# Mutating a minibinder against a Streptomycetaceae anti-sigma factor antagonist

The target is an anti-sigma factor antagonist from Streptomycetaceae.

Target sequence: MHTLSVAITRQHDTVVLHPRGDVDHDSAPALTGVLEELDQSWRSLAVDLSSVPFMDSAGLHALLSLERRCRDRGVPLTLTGVGEQPGRLLELVGLAEFFTVAG

Starting minibinder sequence: PPYYEDYELKSDNPELRKLFKQAKEIYDKFIASGNPDLINFARILMFAIEVGSEEPEIINLKTLEEVKEEQDNEDQKRFIELTIQIIKIAKEEQ

The predicted pose of the binder on its target:
Amino acid sequence: MHTLSVAITRQHDTVVLHPRGDVDHDSAPALTGVLEELDQSWRSLAVDLSSVPFMDSAGLHALLSLERRCRDRGVPLTLTGVGEQPGRLLELVGLAEFFTVAG
Amino acid sequence: PPYYEDYELKSDNPELRKLFKQAKEIYDKFIASGNPDLINFARILMFAIEVGSEEPEIINLKTLEEVKEEQDNEDQKRFIELTIQIIKIAKEEQ
Repeated sequence: MHTLSVAITRQHDTVVLHPRGDVDHDSAPALTGVLEELDQSWRSLAVDLSSVPFMDSAGLHALLSLERRCRDRGVPLTLTGVGEQPGRLLELVGLAEFFTVAG
Repeated sequence: PPYYEDYELKSDNPELRKLFKQAKEIYDKFIASGNPDLINFARILMFAIEVGSEEPEIINLKTLEEVKEEQDNEDQKRFIELTIQIIKIAKEEQ
């Protein structure tokens, strides 16, 4: 049993995803699969990583998948609350400046 | 979405294929080590190689150079160096 949960909140036209737990090989599909449940009215996506203490390469793949989905729709993706370990991971792979990061 | 144990370089460029084989040798060494930190490192760099060989513009090579210089482990440094070389060539092919 993986321990990731993903809550969804909405602030006007922004959908905010709130993963809680590790984003890894076993849990990453729960994060990316959430977009298939959204209607088409949202105009931006935020992913609040403040409750994500650990990611691996599957987690990075999930973030890129979300970014690609946003890019195909012409809407922005923002990462917020990026903790120490996920931030170091983004730096290690050279993606730290690719994502828009707030907070 | 696996840990890219089965990723195969899509380019027919013989220079890229040679560099990828060298990176894969270090990857396999780290996986076989059983060391969780080295295994995680190897999977992260193989991810960077996949992404950078297909969409090289999204990988910041300056950041990778800085990370390389911070490593004490010679195999880790070499792995990052190979990753940078692969992405540079992929950028030139675009």

All structures here are computed, so every effect on binding is a prediction rather than a measurement.

Mutant 1. A48T changes an alanine in the binder's second helix that rests against target Val93. The mutation is predicted to improve binding, so this mutant becomes the template, the best design so far and the base for further changes. Thr48 only grazes Val93, while binder Ile44 loses contact with target Ser57 and Val93, and binder Ile58 with target Leu64. These contacts do not explain the gain.

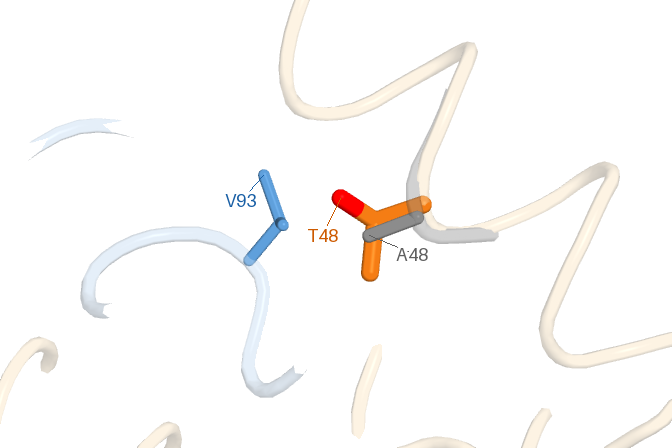
A48T beside target Val93, with the old side chain in gray, the new one in orange and the target in blue. Dashes in these pictures mark polar contacts in a single prediction; only those that persist from model to model count as bonds in the text.

Mutant 2. T48S removes a methyl group from the threonine that brushes target Val93. Our model suggests that this hinders recognition of the target, so Thr48 stays. Ser48 hydrogen-bonds to the backbone of Val93, and binder Leu45 and Leu64 gain contacts with target Leu92 and Gly94, respectively. Side-chain bulk may matter more at this spot than the hydrogen bond alone.

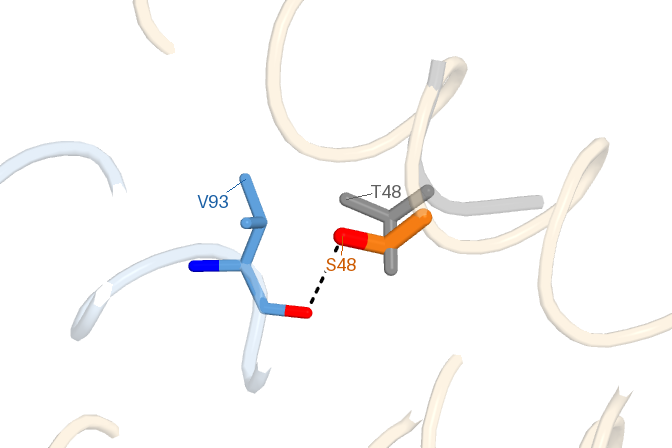
T48S next to target Val93.

Mutant 3. Y4R/R43K replaces a loop tyrosine lying against target His61 and a second-helix arginine that just reaches target Ser57. The resulting complex is predicted to hold together less tightly than the template's, and neither mutation is kept. Arg4 finds no stable partner, Lys43 still skims Ser57, and binder Tyr3 loses its packing against target His25. Lost aromatic packing is a plausible cause, though the two mutations cannot be separated.

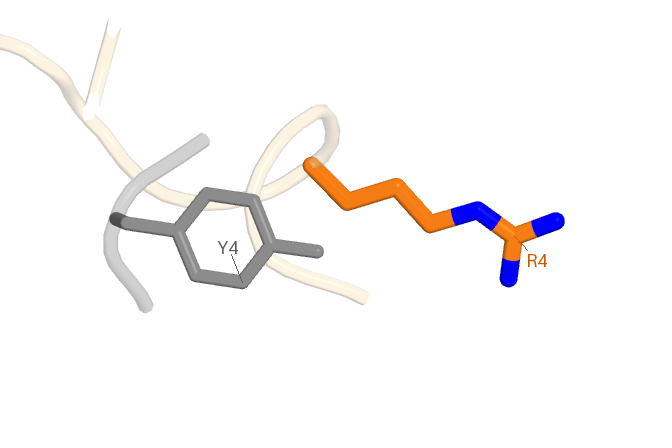
Y4R, with the old binder overlaid on the new pose and no target residue near enough to draw.

Mutant 4. I58V shortens a loop isoleucine that sits against target Leu95 and Phe98. If tested, it should come out far behind the template, which keeps Ile58. Val58 still touches Phe98 but no longer reaches Leu95. Valine is similarly branched but one carbon smaller, so it probably fills this hydrophobic patch less completely.

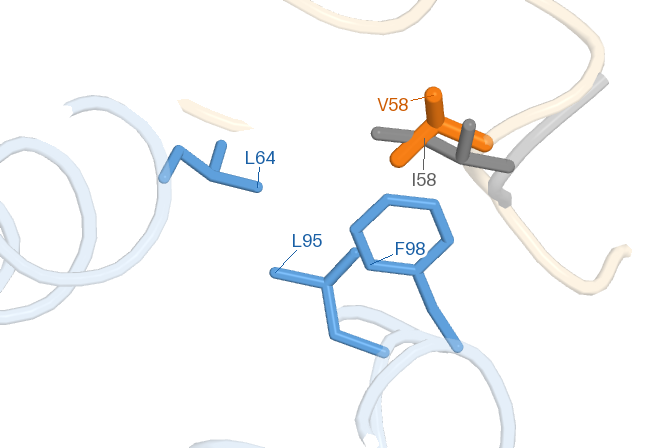
I58V with target Leu64, Leu95 and Phe98.

Mutant 5. F47W enlarges a second-helix ring that contacts target Ser57, Leu60, His61, Leu64, Val93 and Leu95. The predicted affinity roughly equals that of the template, so Phe47 remains. Trp47 keeps all those partners and adds a hydrogen bond to His61, while binder Ile58 regains target Leu64. The site seems to have room for a larger aromatic group without rewarding it.

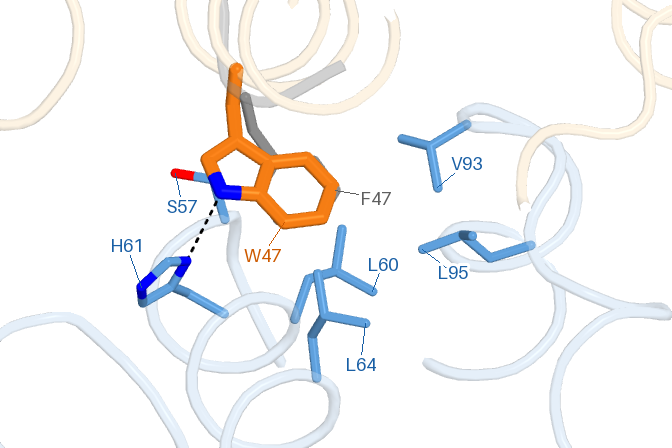
F47W among target Ser57, Leu60, His61, Leu64, Val93 and Leu95.

Mutant 6. F47L puts a branched aliphatic side chain in place of the same ring, which reaches from the target helix carrying Leu60 across to Val93 and Leu95. It is predicted to impair binding severely and is dropped. Leu47 holds on to target Ser57, Leu60 and His61 but lets go of Leu64, Val93 and Leu95. Being hydrophobic is apparently not enough, and spanning this surface may take the breadth of a ring.

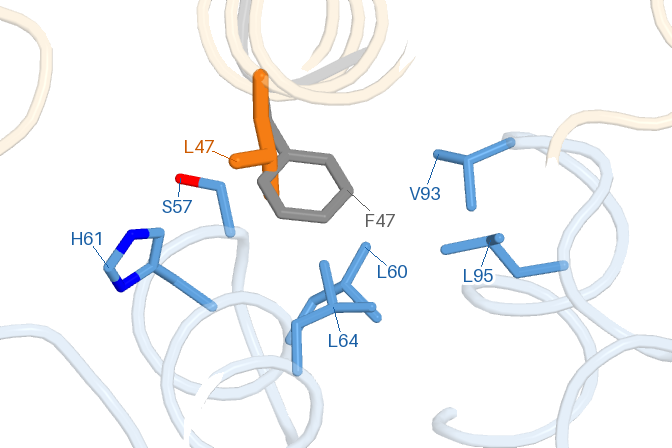
F47L among target Ser57, Leu60, His61, Leu64, Val93 and Leu95.

Mutant 7. I59N/N60K alters neighboring residues in a binder loop. Ile59 leans on target Leu95, while Asn60 makes a backbone-to-backbone hydrogen bond with target Gly94 and also bonds to target Glu97. Our model suggests that the pair greatly hinders recognition, so the template stands. Asn59 bonds to the backbone of target Val93, but Lys60 loses the Gly94 bond and only grazes Glu97, despite its opposite charge. The salt bridge from binder Glu55 to target Arg68 also disappears. The loop probably sits differently, and either mutation could be responsible.

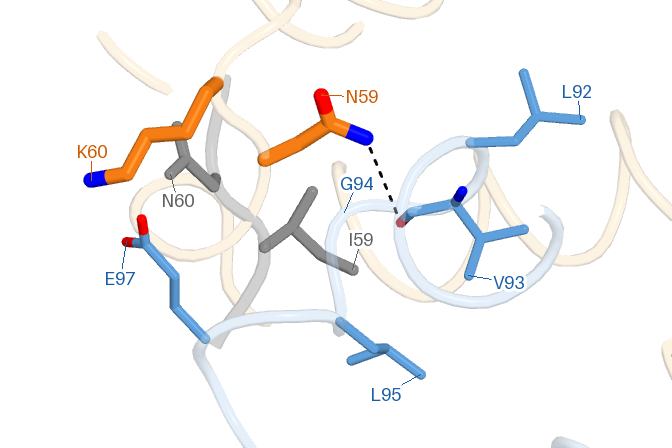
I59N/N60K alongside target Leu92, Val93, Gly94, Leu95 and Glu97.

Mutant 8. E50D shortens a second-helix glutamate in light contact with target His61. The modeled complex is about as tight as the template's, and Glu50 is retained. Asp50 keeps the negative charge but has no lasting contact with the target, which suggests that the glancing touch on His61 contributes little in this template.

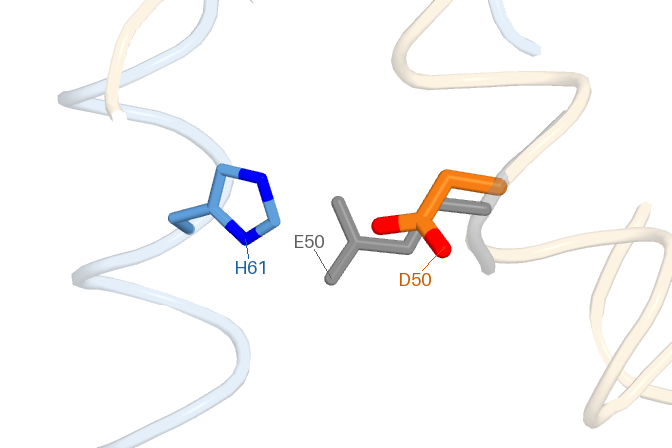
E50D near target His61.

Mutant 9. L16I/L64M changes two binder leucines: Leu16 in the first helix, which has no stable target contact, and Leu64 in the third, which rests on target Val93. If tested, this mutant should come out ahead, and it becomes the template. Ile16 stays out of the interface, while Met64 covers both target Val93 and Gly94. Binder Thr63 gains a hydrogen bond to the backbone of target Glu91, and binder Leu45 meets target Leu92. Flexible methionine may follow this surface better, although a contribution from L16I cannot be excluded.

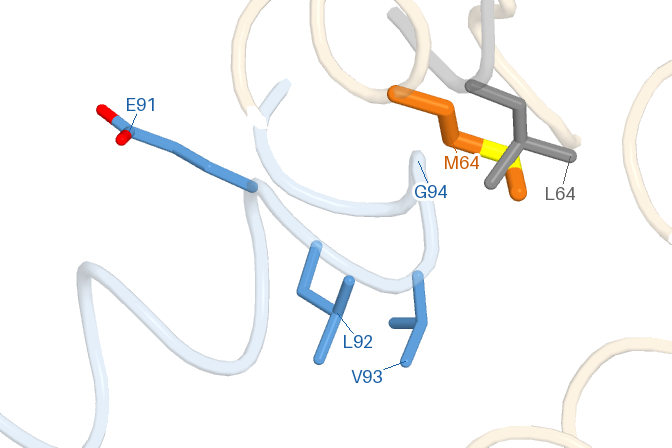
L64M with target Glu91, Leu92, Val93 and Gly94.

Mutant 10. I58V returns on the updated template, where the loop isoleucine still lies against target Leu95 and Phe98. Its predicted affinity trails that of the template, so Ile58 stays. This time Val58 keeps both partners, though binder Thr63 loses its packing against target Glu91. A smaller side chain can touch the same residues and still fit less snugly, which may be what happens here.

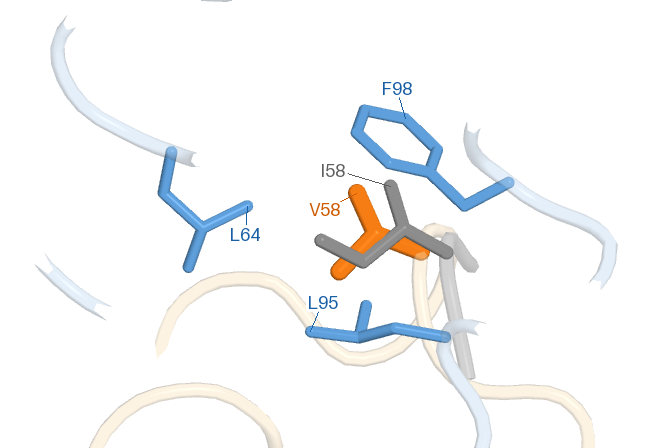
I58V beside target Leu64, Leu95 and Phe98.

Mutant 11. M64Q swaps the methionine covering target Val93 and Gly94 for a polar side chain of similar length. The mutation is expected to impair binding sharply, and Met64 is kept. Gln64 trades that packing for a hydrogen bond to the backbone of target Leu92. Binder Ile59 and Thr63 also lose packing, and binder Glu55 loses its salt bridge to target Arg71. The likely lesson is that this patch needs a nonpolar cover, which leucine and methionine supply and an amide does not.

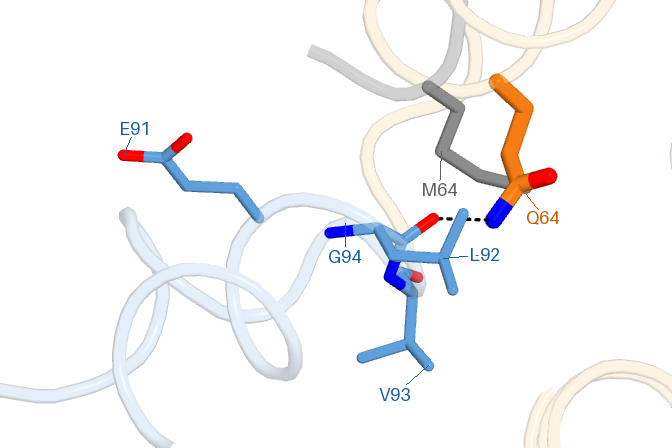
M64Q with target Glu91, Leu92, Val93 and Gly94.

Mutant 12. F47V places a small branched residue where the ring touches target Leu60, His61, Leu64, Val93 and Leu95. Our model suggests that it hinders recognition, and the template is unchanged. Val47 reaches only Leu60. Contacts shift nearby, with binder Asn40 meeting target Asp56 and binder Ile44 exchanging target Leu92 for Ser57, but these apparently cannot make up for the missing aromatic surface.

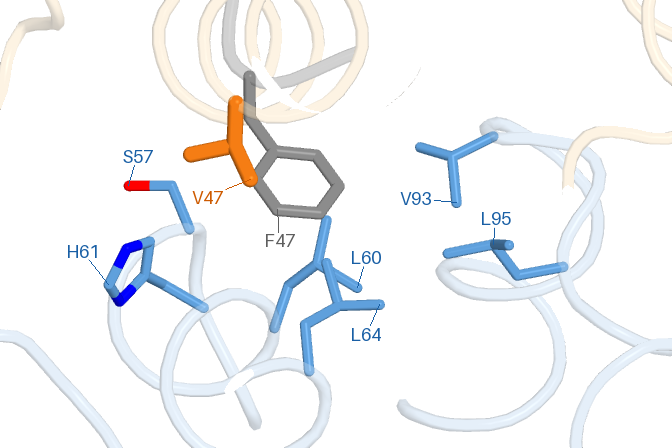
F47V among target Ser57, Leu60, His61, Leu64, Val93 and Leu95.

Mutant 13. N40S trims a second-helix asparagine that lightly brushes target Phe54 and Asp56. The complex is predicted to be much less tight than the template's, so Asn40 stays. Ser40 has no stable partner, and farther away binder Met64 loses target Gly94 and binder Val67 loses target Glu91. The local contacts hardly explain so large an effect, though asparagine may help set how the binder sits on the target.

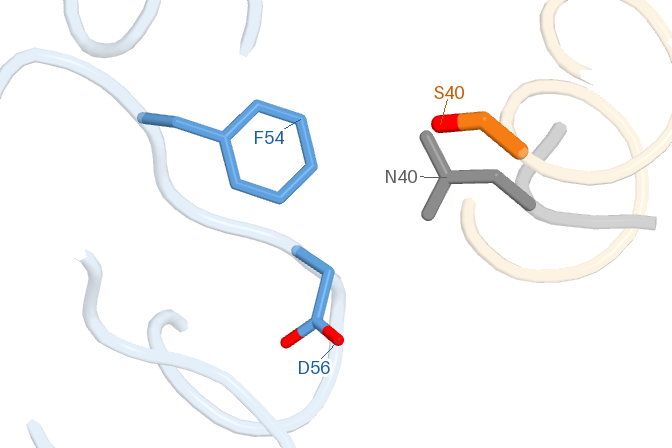
N40S near target Phe54 and Asp56.

Mutant 14. E55Q/I58V neutralizes a loop glutamate that forms salt bridges with target Arg68 and Arg71, and shortens the isoleucine on target Leu95 and Phe98. In a test, the pair should finish behind the template, so it is set aside. Gln55 makes no steady contact, while Val58 keeps both partners. Losing the charge pairing could hurt, but I58V alone already falls behind this template, so the cost of E55Q is unresolved.

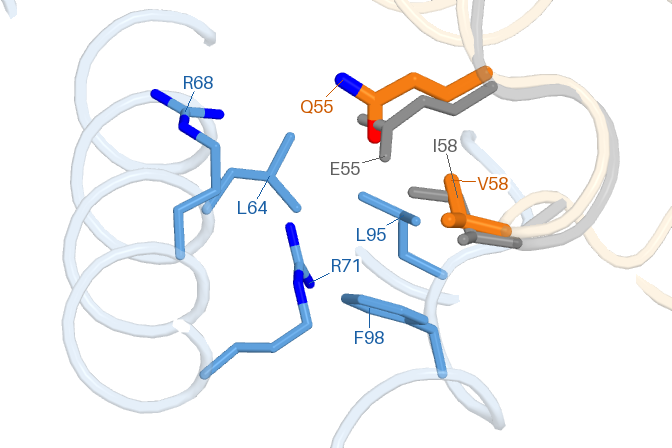
E55Q/I58V with target Leu64, Arg68, Arg71, Leu95 and Phe98.

Mutant 15. T48N introduces an amide in place of the threonine, which in this template sits against target Val93. The computed affinity about matches that of the template, and Thr48 remains. Asn48 both touches Val93 and hydrogen-bonds to its backbone, while binder Thr63 loses its packing against target Glu91. This fits the idea that the position favors a little more bulk than alanine or serine offers.

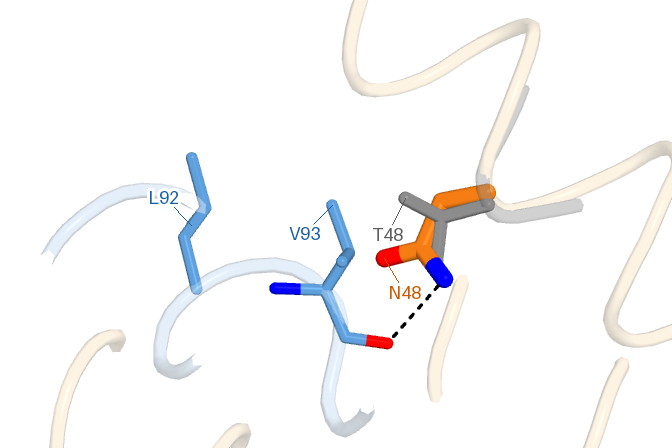
T48N beside target Leu92 and Val93.

Mutant 16. I58P substitutes proline for the loop isoleucine that contacts target Leu95 and Phe98. It is predicted to weaken binding greatly and is not carried forward. Pro58 still touches both residues, but binder Phe47 loses target Val93 and Leu95, and binder Val51 loses target Leu64. Proline restricts the backbone, so it may reshape the loop and disturb how the neighboring helix meets the target.

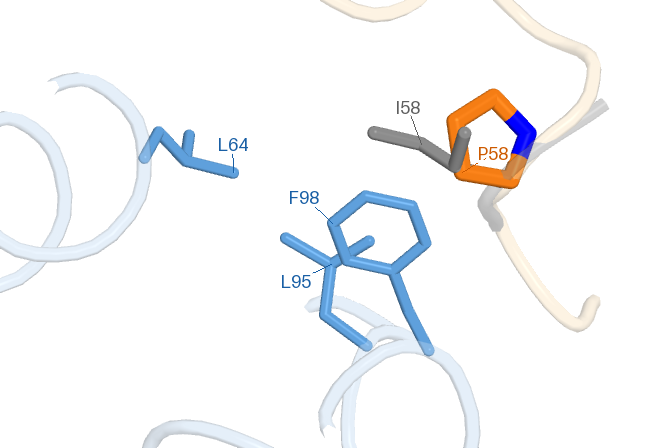
I58P with target Leu64, Leu95 and Phe98.

Mutant 17. I44A cuts a second-helix isoleucine, which lies against target Leu89 and Leu92, back to a methyl group. Our model suggests that this enhances recognition, and the mutant becomes the template. Ala44 only skims target Ser57, Leu89, Leu92 and Val93. Binder Thr48 gains a hydrogen bond to the backbone of Val93, while binder Ile59 loses target Gly94 and Leu95. Alanine may let the helix settle more comfortably against the target, and its strong helical preference could also help.

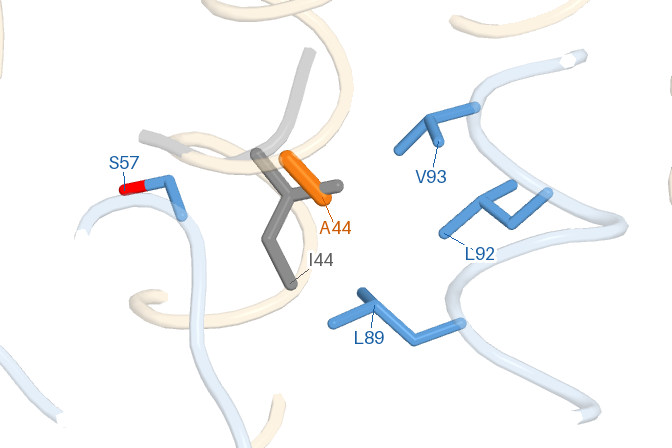
I44A among target Ser57, Leu89, Leu92 and Val93.

The best design overall is mutant 17, which carries L16I/I44A/A48T/L64M. It is predicted to bind far better than the starting design, and its interface is modeled with confidence.

Final sequence: PPYYEDYELKSDNPEIRKLFKQAKEIYDKFIASGNPDLINFARALMFTIEVGSEEPEIINLKTMEEVKEEQDNEDQKRFIELTIQIIKIAKEEQ

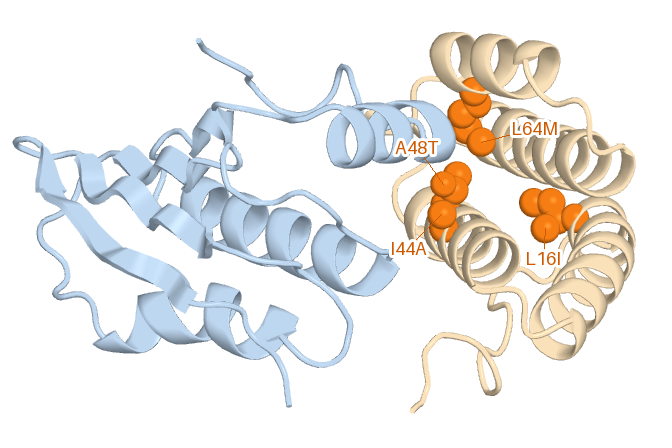
The final complex, with the target in pale blue, the binder in pale orange and the side chains that differ from the start as orange spheres.

What does this target want from a binder? The predictions favor covering its hydrophobic surface at Leu60, Leu64, Leu92, Val93, Leu95 and Phe98. On the binder, that calls for an aromatic ring at position 47, either phenylalanine or tryptophan, isoleucine at 58, and a nonpolar side chain at 64, where methionine does best in the company of Ile16. Along the second helix, the models prefer asparagine to serine at 40, alanine to isoleucine at 44, and threonine or asparagine at 48.

The favored design also engages the target's backbone, with binder Thr48, Asn60 and Thr63 hydrogen-bonding to target Val93, Gly94 and Glu91, respectively. Binder Tyr4, Glu55, Ile59 and Asn60 look sensible to keep, although each is changed only alongside another mutation.

The predictions argue against smaller aliphatic residues at binder position 47, valine or proline at 58, serine at 40 or 48, and glutamine at 64. They also warn against judging a mutation by a new hydrogen bond, since Ser48, Trp47 and Gln64 each add one without improving predicted binding.